# Side-chain replacements in a minibinder against a bacterial succinyltransferase-like protein

Target, a bacterial succinyltransferase-like protein: MNKIRHIEKKELRSTKNYLGNGLFYLFYSLVKNLSFPLSNYLRFACLVLFGAKMRSASIGEGVTVFCPWDLTIGTHSTIGARCTLTAYGGLKIGNDVRIAPNVMILTTDHEYADAKTLIRDQGFKQAPVEVGNDVWIAGNVVIVKGVQIGDGAVIGANSVVTDDVPPYSIAVGTPCKVVGSRK

Starting minibinder: SNDSKAELVAKVEALLDASEEKAKKGDKSLVRNIRAFKLFVKFLAASGDTSDRVKRILRIAAAPLRFYLASN

Structure prediction before any mutation:
Amino acid sequence: MNKIRHIEKKELRSTKNYLGNGLFYLFYSLVKNLSFPLSNYLRFACLVLFGAKMRSASIGEGVTVFCPWDLTIGTHSTIGARCTLTAYGGLKIGNDVRIAPNVMILTTDHEYADAKTLIRDQGFKQAPVEVGNDVWIAGNVVIVKGVQIGDGAVIGANSVVTDDVPPYSIAVGTPCKVVGSRK
Amino acid sequence: SNDSKAELVAKVEALLDASEEKAKKGDKSLVRNIRAFKLFVKFLAASGDTSDRVKRILRIAAAPLRFYLASN
């Protein structure tokens, strides 16, 4: 697990993040939902223009990105349709990764431990998410803040990944548990 | 407002220029986003598209730019 830090609402919702993401979304709205062949490269170009670090990635129709300047994707990786990539504070995806449709990756959560304070007033927990190389993340997976997915791992459909996944592991479920190995 | 596309472009470009100068002083990561959006506005301006969609994009962009310029 990557180290979790507390952040205040004003940091996450700063005027610079509001403006930066707002300008990105306005531009990206023209290409987000295109479905003709090669339209994925238009989404790629837009993300790189707004600060994402990637050289050759396929970005599926309807993919949502929050804070693209914190996103890194390695070579030959595919992000399936309608994935949500919340990259604030760091999201790194390695090479040769296959992410199926409707995957959600979150780098922040609300604080909630103080029962005497409204959840909306407690701020957030933030930790970067890292996905190694040669990973397959099947459809409708949720990955939460601070998770590290090791090289060669396979994550089964509809899993909720709340802890690290060792390299070359096969993991499934809610919460996600290792059930086998590719080795 | 009934501003033409050209008038909206001019207003948004002025806000983008001012926002870039402010961002250079303390929000350097935002400079790239502002410059990227300037390219987008130039693309919209050069296109023949004068639709309500294009004008709405330009009007919507002005608000967060004004908010940023007004903030400390």

All structures and binding effects described here were computed from models of the complex, and none was measured.

## 1. Phe37→Leu and Ile57→Ala

The first variant, combining Phe37→Leu in binder helix 2 with Ile57→Ala in helix 3, was predicted to be deleterious. Both replacements shortened hydrophobic side chains. Neither the starting design nor the variant could be placed reliably on the target, so contacts offered no explanation. The starting sequence remained the working design.

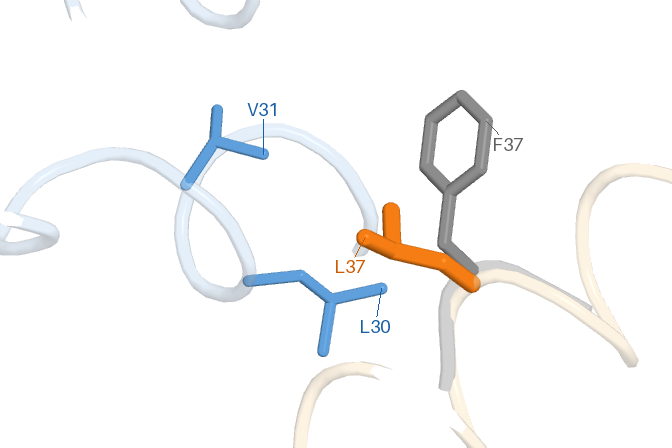
Phe37→Leu near target Leu30 and Val31, with the old binder superposed on the variant's pose (old side chain gray, new side chain orange, target residues blue). Here and below, any dashes link polar atoms that lie close in one sampled model; the text follows the consensus of the predictions, so the two can differ.

## 2. Ile60→Glu and Ala63→Gly

Together, Ile60→Glu and Ala63→Gly in helix 3 were predicted to be strongly beneficial. A defined binding pose emerged, in which Glu60 lay against target Leu26 and Gly63 made no consistent contact. Glutamate can rest its methylene groups on a leucine while leaving its charge in water, so trading isoleucine for it may have helped settle which face of the binder met the target. The contribution of each replacement was unresolved, and both entered the working design.

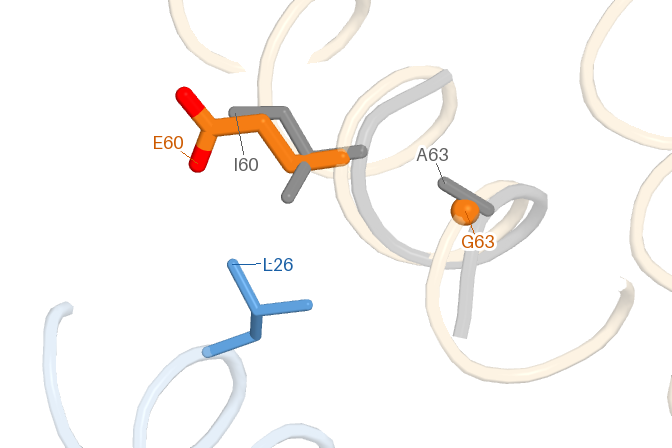
Ile60→Glu and Ala63→Gly, shown with target Leu26.

## 3. Leu30→Tyr and Phe40→Met

A strongly deleterious effect was predicted for Leu30→Tyr with Phe40→Met, both in helix 2. In the working design, binder Leu30 touched target Lys16 and Leu19, while Phe40 covered target Leu26, Phe27 and Leu30. The variant had no dependable pose. A bulky phenol may have crowded the first site, or flexible methionine may have filled the second less well than a flat ring. The pair was discarded.

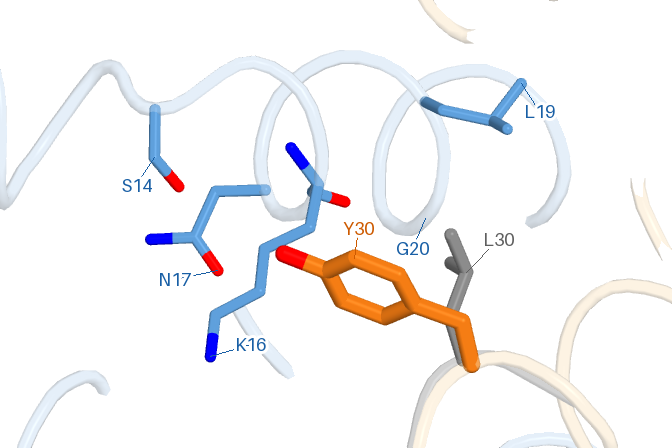
Leu30→Tyr superposed on the earlier design's pose, with target Ser14, Lys16, Asn17, Leu19 and Gly20.

## 4. Tyr68→Ser and Ser71→Tyr

Tyr68→Ser at the end of helix 3 and Ser71→Tyr in the following loop were jointly predicted to be strongly deleterious. Tyr68 had rested on target Leu19, and Ser71 on target Thr15. After the exchange, the binder's placement became uncertain. Serine offers little nonpolar surface to a leucine, and a ring moved into the terminal loop apparently could not compensate. Both original residues were kept.

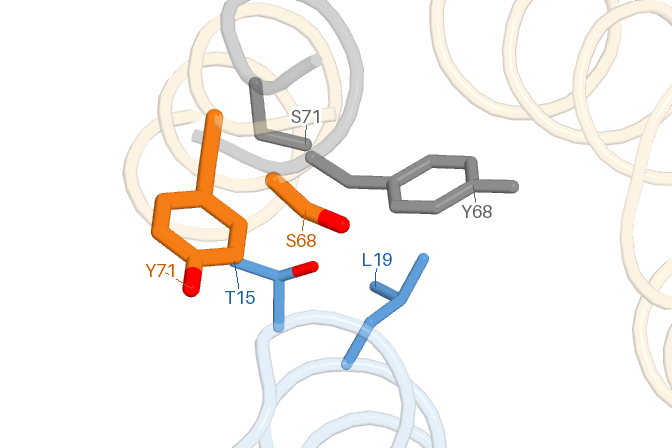
Tyr68→Ser and Ser71→Tyr superposed on the earlier design's pose, with target Thr15 and Leu19.

## 5. Pro64→Leu

The single replacement Pro64→Leu in helix 3 was predicted to be strongly beneficial. Proline had contacted target Tyr18 and Leu19, whereas leucine retained Tyr18 and reached Gly22. A glycine leaves a hollow on a helix surface, which a projecting aliphatic side chain can occupy. Leucine also restores the backbone amide hydrogen that proline lacks, so a more regular binder helix may have contributed. Leu64 joined Glu60 and Gly63 in the working design.

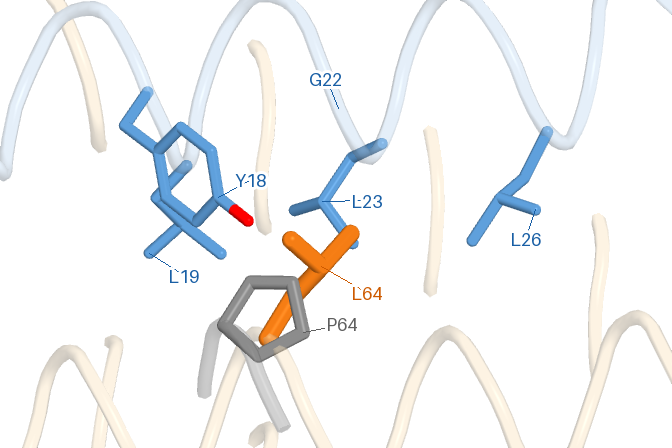
Pro64→Leu, shown with target Tyr18, Leu19, Gly22, Leu23 and Leu26.

## 6. Leu64→Phe and Tyr68→Phe

Introducing Leu64→Phe and Tyr68→Phe into helix 3 was predicted to be deleterious. Phe64 kept target Tyr18 and Gly22 and extended to Leu26, while Phe68 stayed on target Leu19. Binder Phe40 and Ile57 also gained contact with target Leu26. These added contacts did not account for the result. The rigid ring may have fitted the hollow less well than leucine, or the hydroxyl of Tyr68 may have been useful facing solvent. Neither replacement was retained.

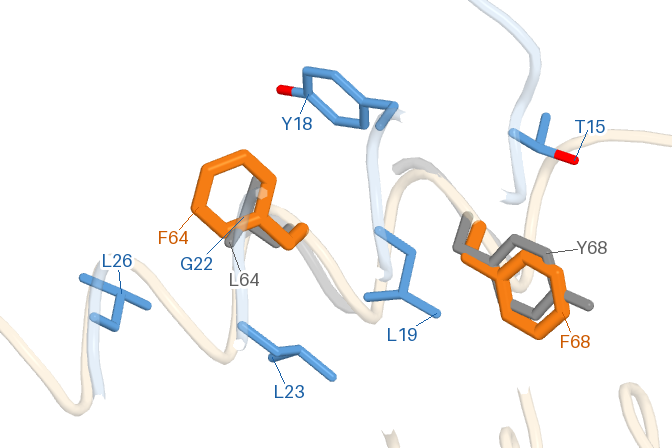
Leu64→Phe and Tyr68→Phe, shown with target Thr15, Tyr18, Leu19, Gly22, Leu23 and Leu26.

## 7. Phe40→Lys

On its own, Phe40→Lys in helix 2 was predicted to be strongly deleterious. Lysine preserved the ring's contacts with target Phe27 and Leu30, and also touched target Leu26 and hydrogen-bonded to its backbone. Elsewhere, binder Asn33 lost contact with target Gly20. The new bond probably could not repay the cost of removing an aromatic surface and drawing a charge into a hydrophobic patch. Phe40 stayed in the working design.

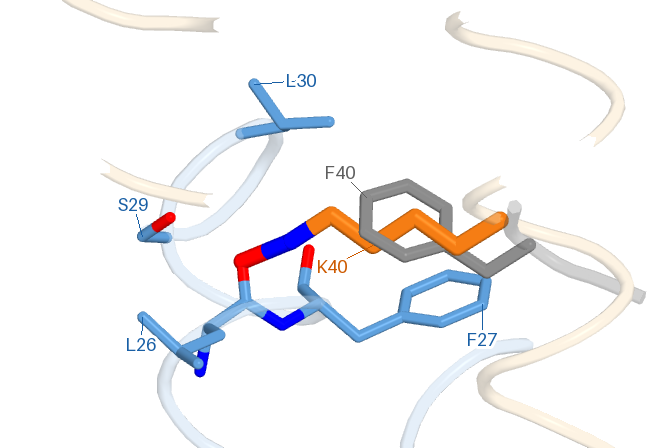
Phe40→Lys, shown with target Leu26, Phe27, Ser29 and Leu30.

## 8. Phe37→Leu and Ile57→Leu

The variant carrying Phe37→Leu in helix 2 and Ile57→Leu in helix 3 was predicted to be strongly deleterious. Phe37 had nestled among target Leu23, Leu26 and Phe27, and Ile57 had met target Leu30. No reliable pose remained. Since both replacements preserved hydrophobic character, side-chain shape seemed to matter at one or both sites. The working design was unchanged.

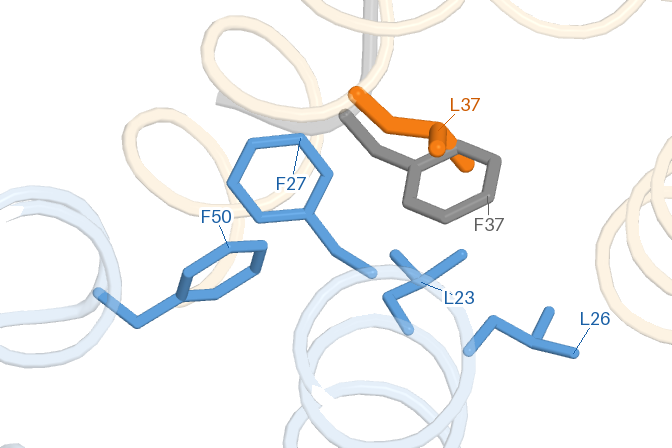
Phe37→Leu, shown with target Leu23, Leu26, Phe27 and Phe50.

## 9. Phe40→Ile and Arg53→Trp

Pairing Phe40→Ile in helix 2 with Arg53→Trp in helix 3 was predicted to have a strongly deleterious effect. Ile40 kept target Phe27 but exchanged target Leu30 for Leu49 and Phe50. Trp53 lay on target Leu30, and the hydrogen bond from Arg53 to the backbone of target Ser29 was gone. The new nonpolar contacts apparently did not make up for the lost ring, the lost bond or both. The variant was set aside.

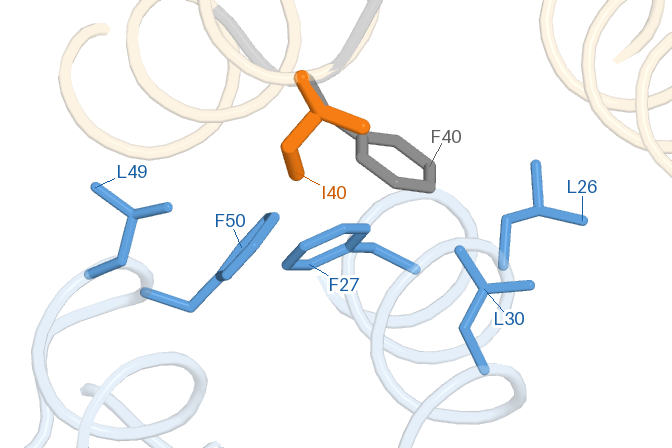
Phe40→Ile, shown with target Leu26, Phe27, Leu30, Leu49 and Phe50.

## 10. Ala36→Ser and Phe37→Ile

The adjacent helix 2 replacements Ala36→Ser and Phe37→Ile were predicted to be strongly deleterious. Ala36 had touched target Leu49 and Phe50, whereas serine kept only Leu49 and hydrogen-bonded to its backbone. Ile37 retained target Leu23 and Phe27 but traded Leu26 for Phe50.

Binder Ser29 now reached target Lys16, and binder Val41 and Leu44 reached target Phe27. Meanwhile, binder Asn33 and Leu65 left target Gly20 and Leu19, respectively. The pattern suggested that the binder had shifted into a poorer fit, and neither replacement was adopted.

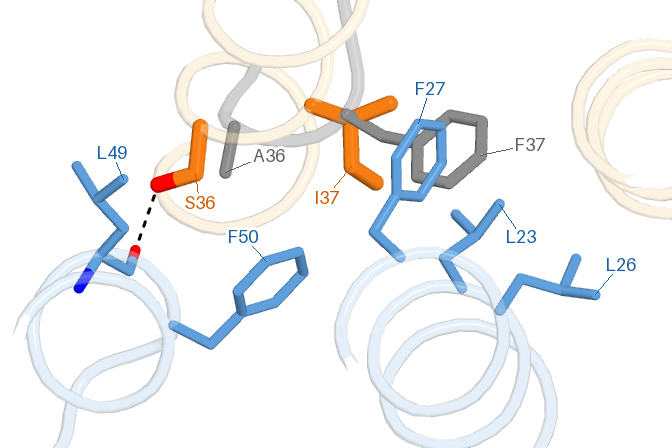
Phe37→Ile and Ala36→Ser, shown with target Leu23, Leu26, Phe27, Leu49 and Phe50.

## 11. Phe37→Glu

Phe37→Glu in helix 2, made alone, was predicted to be strongly deleterious. Glutamate kept target Leu23 but lost Leu26 and Phe27. Binder Asn33 switched from packing against target Gly20 to hydrogen bonding with its backbone, and binder Leu65 left target Leu19. Binder Phe40 and Tyr68 picked up target Leu26 and Thr15, respectively.

A carboxylate was presumably ill suited to this nonpolar cluster. The variants with leucine or isoleucine here had also fared poorly, which was consistent with a preference for the ring, although each carried a second replacement. Phe37 was retained.

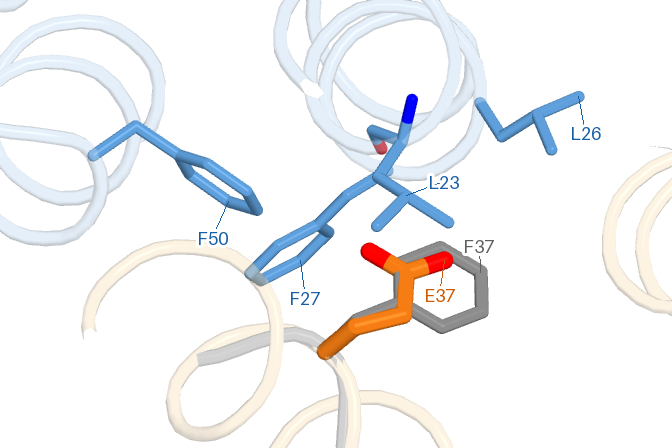
Phe37→Glu, shown with target Leu23, Leu26, Phe27 and Phe50.

## 12. Ala61→Val

For Ala61→Val in helix 3, the predicted effect was strongly deleterious. Alanine only grazed target Leu26, yet with valine the complex could no longer be modelled with confidence. The position may have had no room for a β-branched side chain, which is also less favorable in a helix. Ala61 was kept.

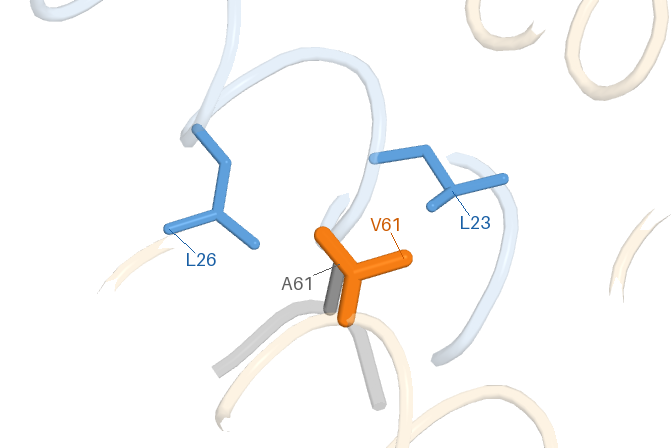
Ala61→Val, shown with target Leu23 and Leu26.

## 13. Leu30→Phe

Enlarging a helix 2 side chain through Leu30→Phe was predicted to be strongly deleterious. Like leucine, the ring contacted target Lys16 and Leu19. Binder Arg32 gained a hydrogen bond to the backbone of target Val48, and binder Phe40 and Tyr68 reached target Leu26 and Thr15, respectively, but binder Asn33 lost target Gly20. The ring may have pushed this part of helix 2 away from the target, a reading that also fitted the earlier tyrosine variant. The replacement was not carried forward.

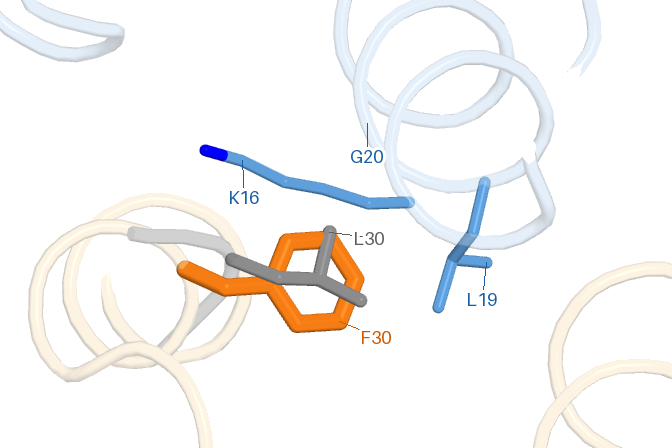
Leu30→Phe, shown with target Lys16, Leu19 and Gly20.

## 14. Leu30→Pro

Leu30→Pro in helix 2 was predicted to be deleterious. Proline lost target Lys16 and only brushed Leu19. Binder Ile34 came into contact with target Leu19 as binder Leu65 withdrew from it. The compact side chain probably fell short of the surface that leucine had covered, and it may also have constrained the helix. The working design kept leucine.

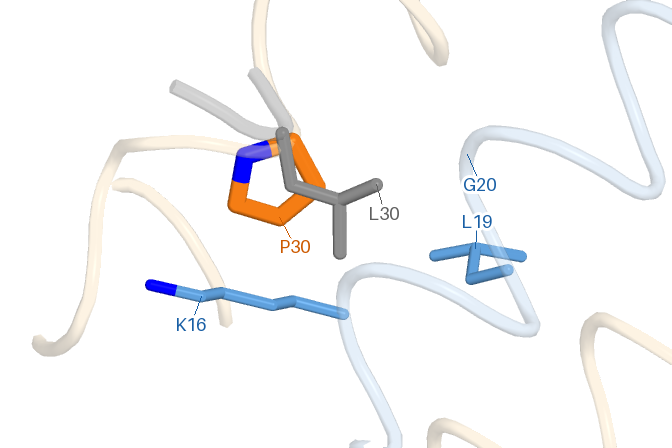
Leu30→Pro, shown with target Lys16, Leu19 and Gly20.

## 15. Leu30→Asn

Leu30→Asn in helix 2 was predicted to be neutral. Asparagine stayed against target Leu19 and replaced the packing on target Lys16 with a hydrogen bond to its backbone. Binder Ile34 and Leu64 gained target Leu19, and Leu64 also reached target Leu23, while binder Leu65 lost target Leu19.

Asparagine resembles leucine in size and branching. Set beside the aromatic and proline variants, this suggested that size and reach mattered more here than hydrophobicity. With no clear gain, the working design was left as it was.

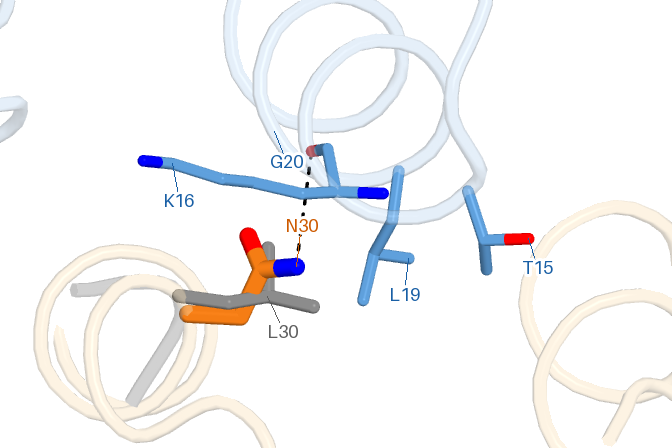
Leu30→Asn, shown with target Thr15, Lys16, Leu19 and Gly20.

## Final design and the target's preferences

The best design was variant 5, which carried Ile60→Glu, Ala63→Gly and Pro64→Leu. These replacements were together predicted to be strongly beneficial relative to the start, and the interface was modelled with confidence.

Final sequence: SNDSKAELVAKVEALLDASEEKAKKGDKSLVRNIRAFKLFVKFLAASGDTSDRVKRILREAAGLLRFYLASN

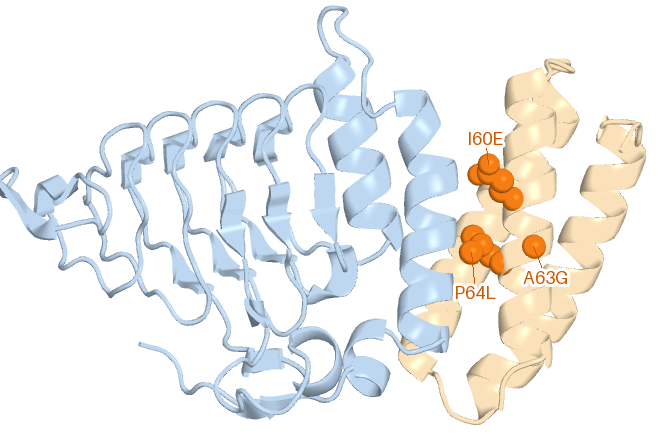
The final complex, with the target in pale blue, the binder in pale orange and the side chains that differ from the start as orange spheres.

The predictions favored two binder helices laid against a largely hydrophobic, helical surface running from target Thr15 to Leu30 and flanked by target Leu49 and Phe50. In binder helix 2, they favored aromatic rings at position 37, against target Leu23, Leu26 and Phe27, and at position 40, against target Phe27 and Leu30. Binder position 30 suited a medium-sized side chain, leucine or asparagine, that reached target Lys16 and Leu19.

In helix 3, the predictions favored leucine at position 64, over target Tyr18 and Gly22, and a small alanine at 61. Glu60, against target Leu26, was supported only together with Gly63. Paired replacements gave more tentative support for keeping binder Ala36 on target Leu49 and Phe50, Arg53 bonded to the target Ser29 backbone, Ile57 on target Leu30, Tyr68 on target Leu19 and Ser71 on target Thr15. Binder Asp27, Arg32, Asn33, Leu65 and Phe67 completed the interface but were never varied.

The predictions disfavored glutamate at binder position 37, lysine at 40, an aromatic ring or proline at 30, valine at 61 and proline at 64. Extra contacts and backbone hydrogen bonds did not by themselves improve predicted binding, which appeared to depend chiefly on a close fit to the target's nonpolar surface.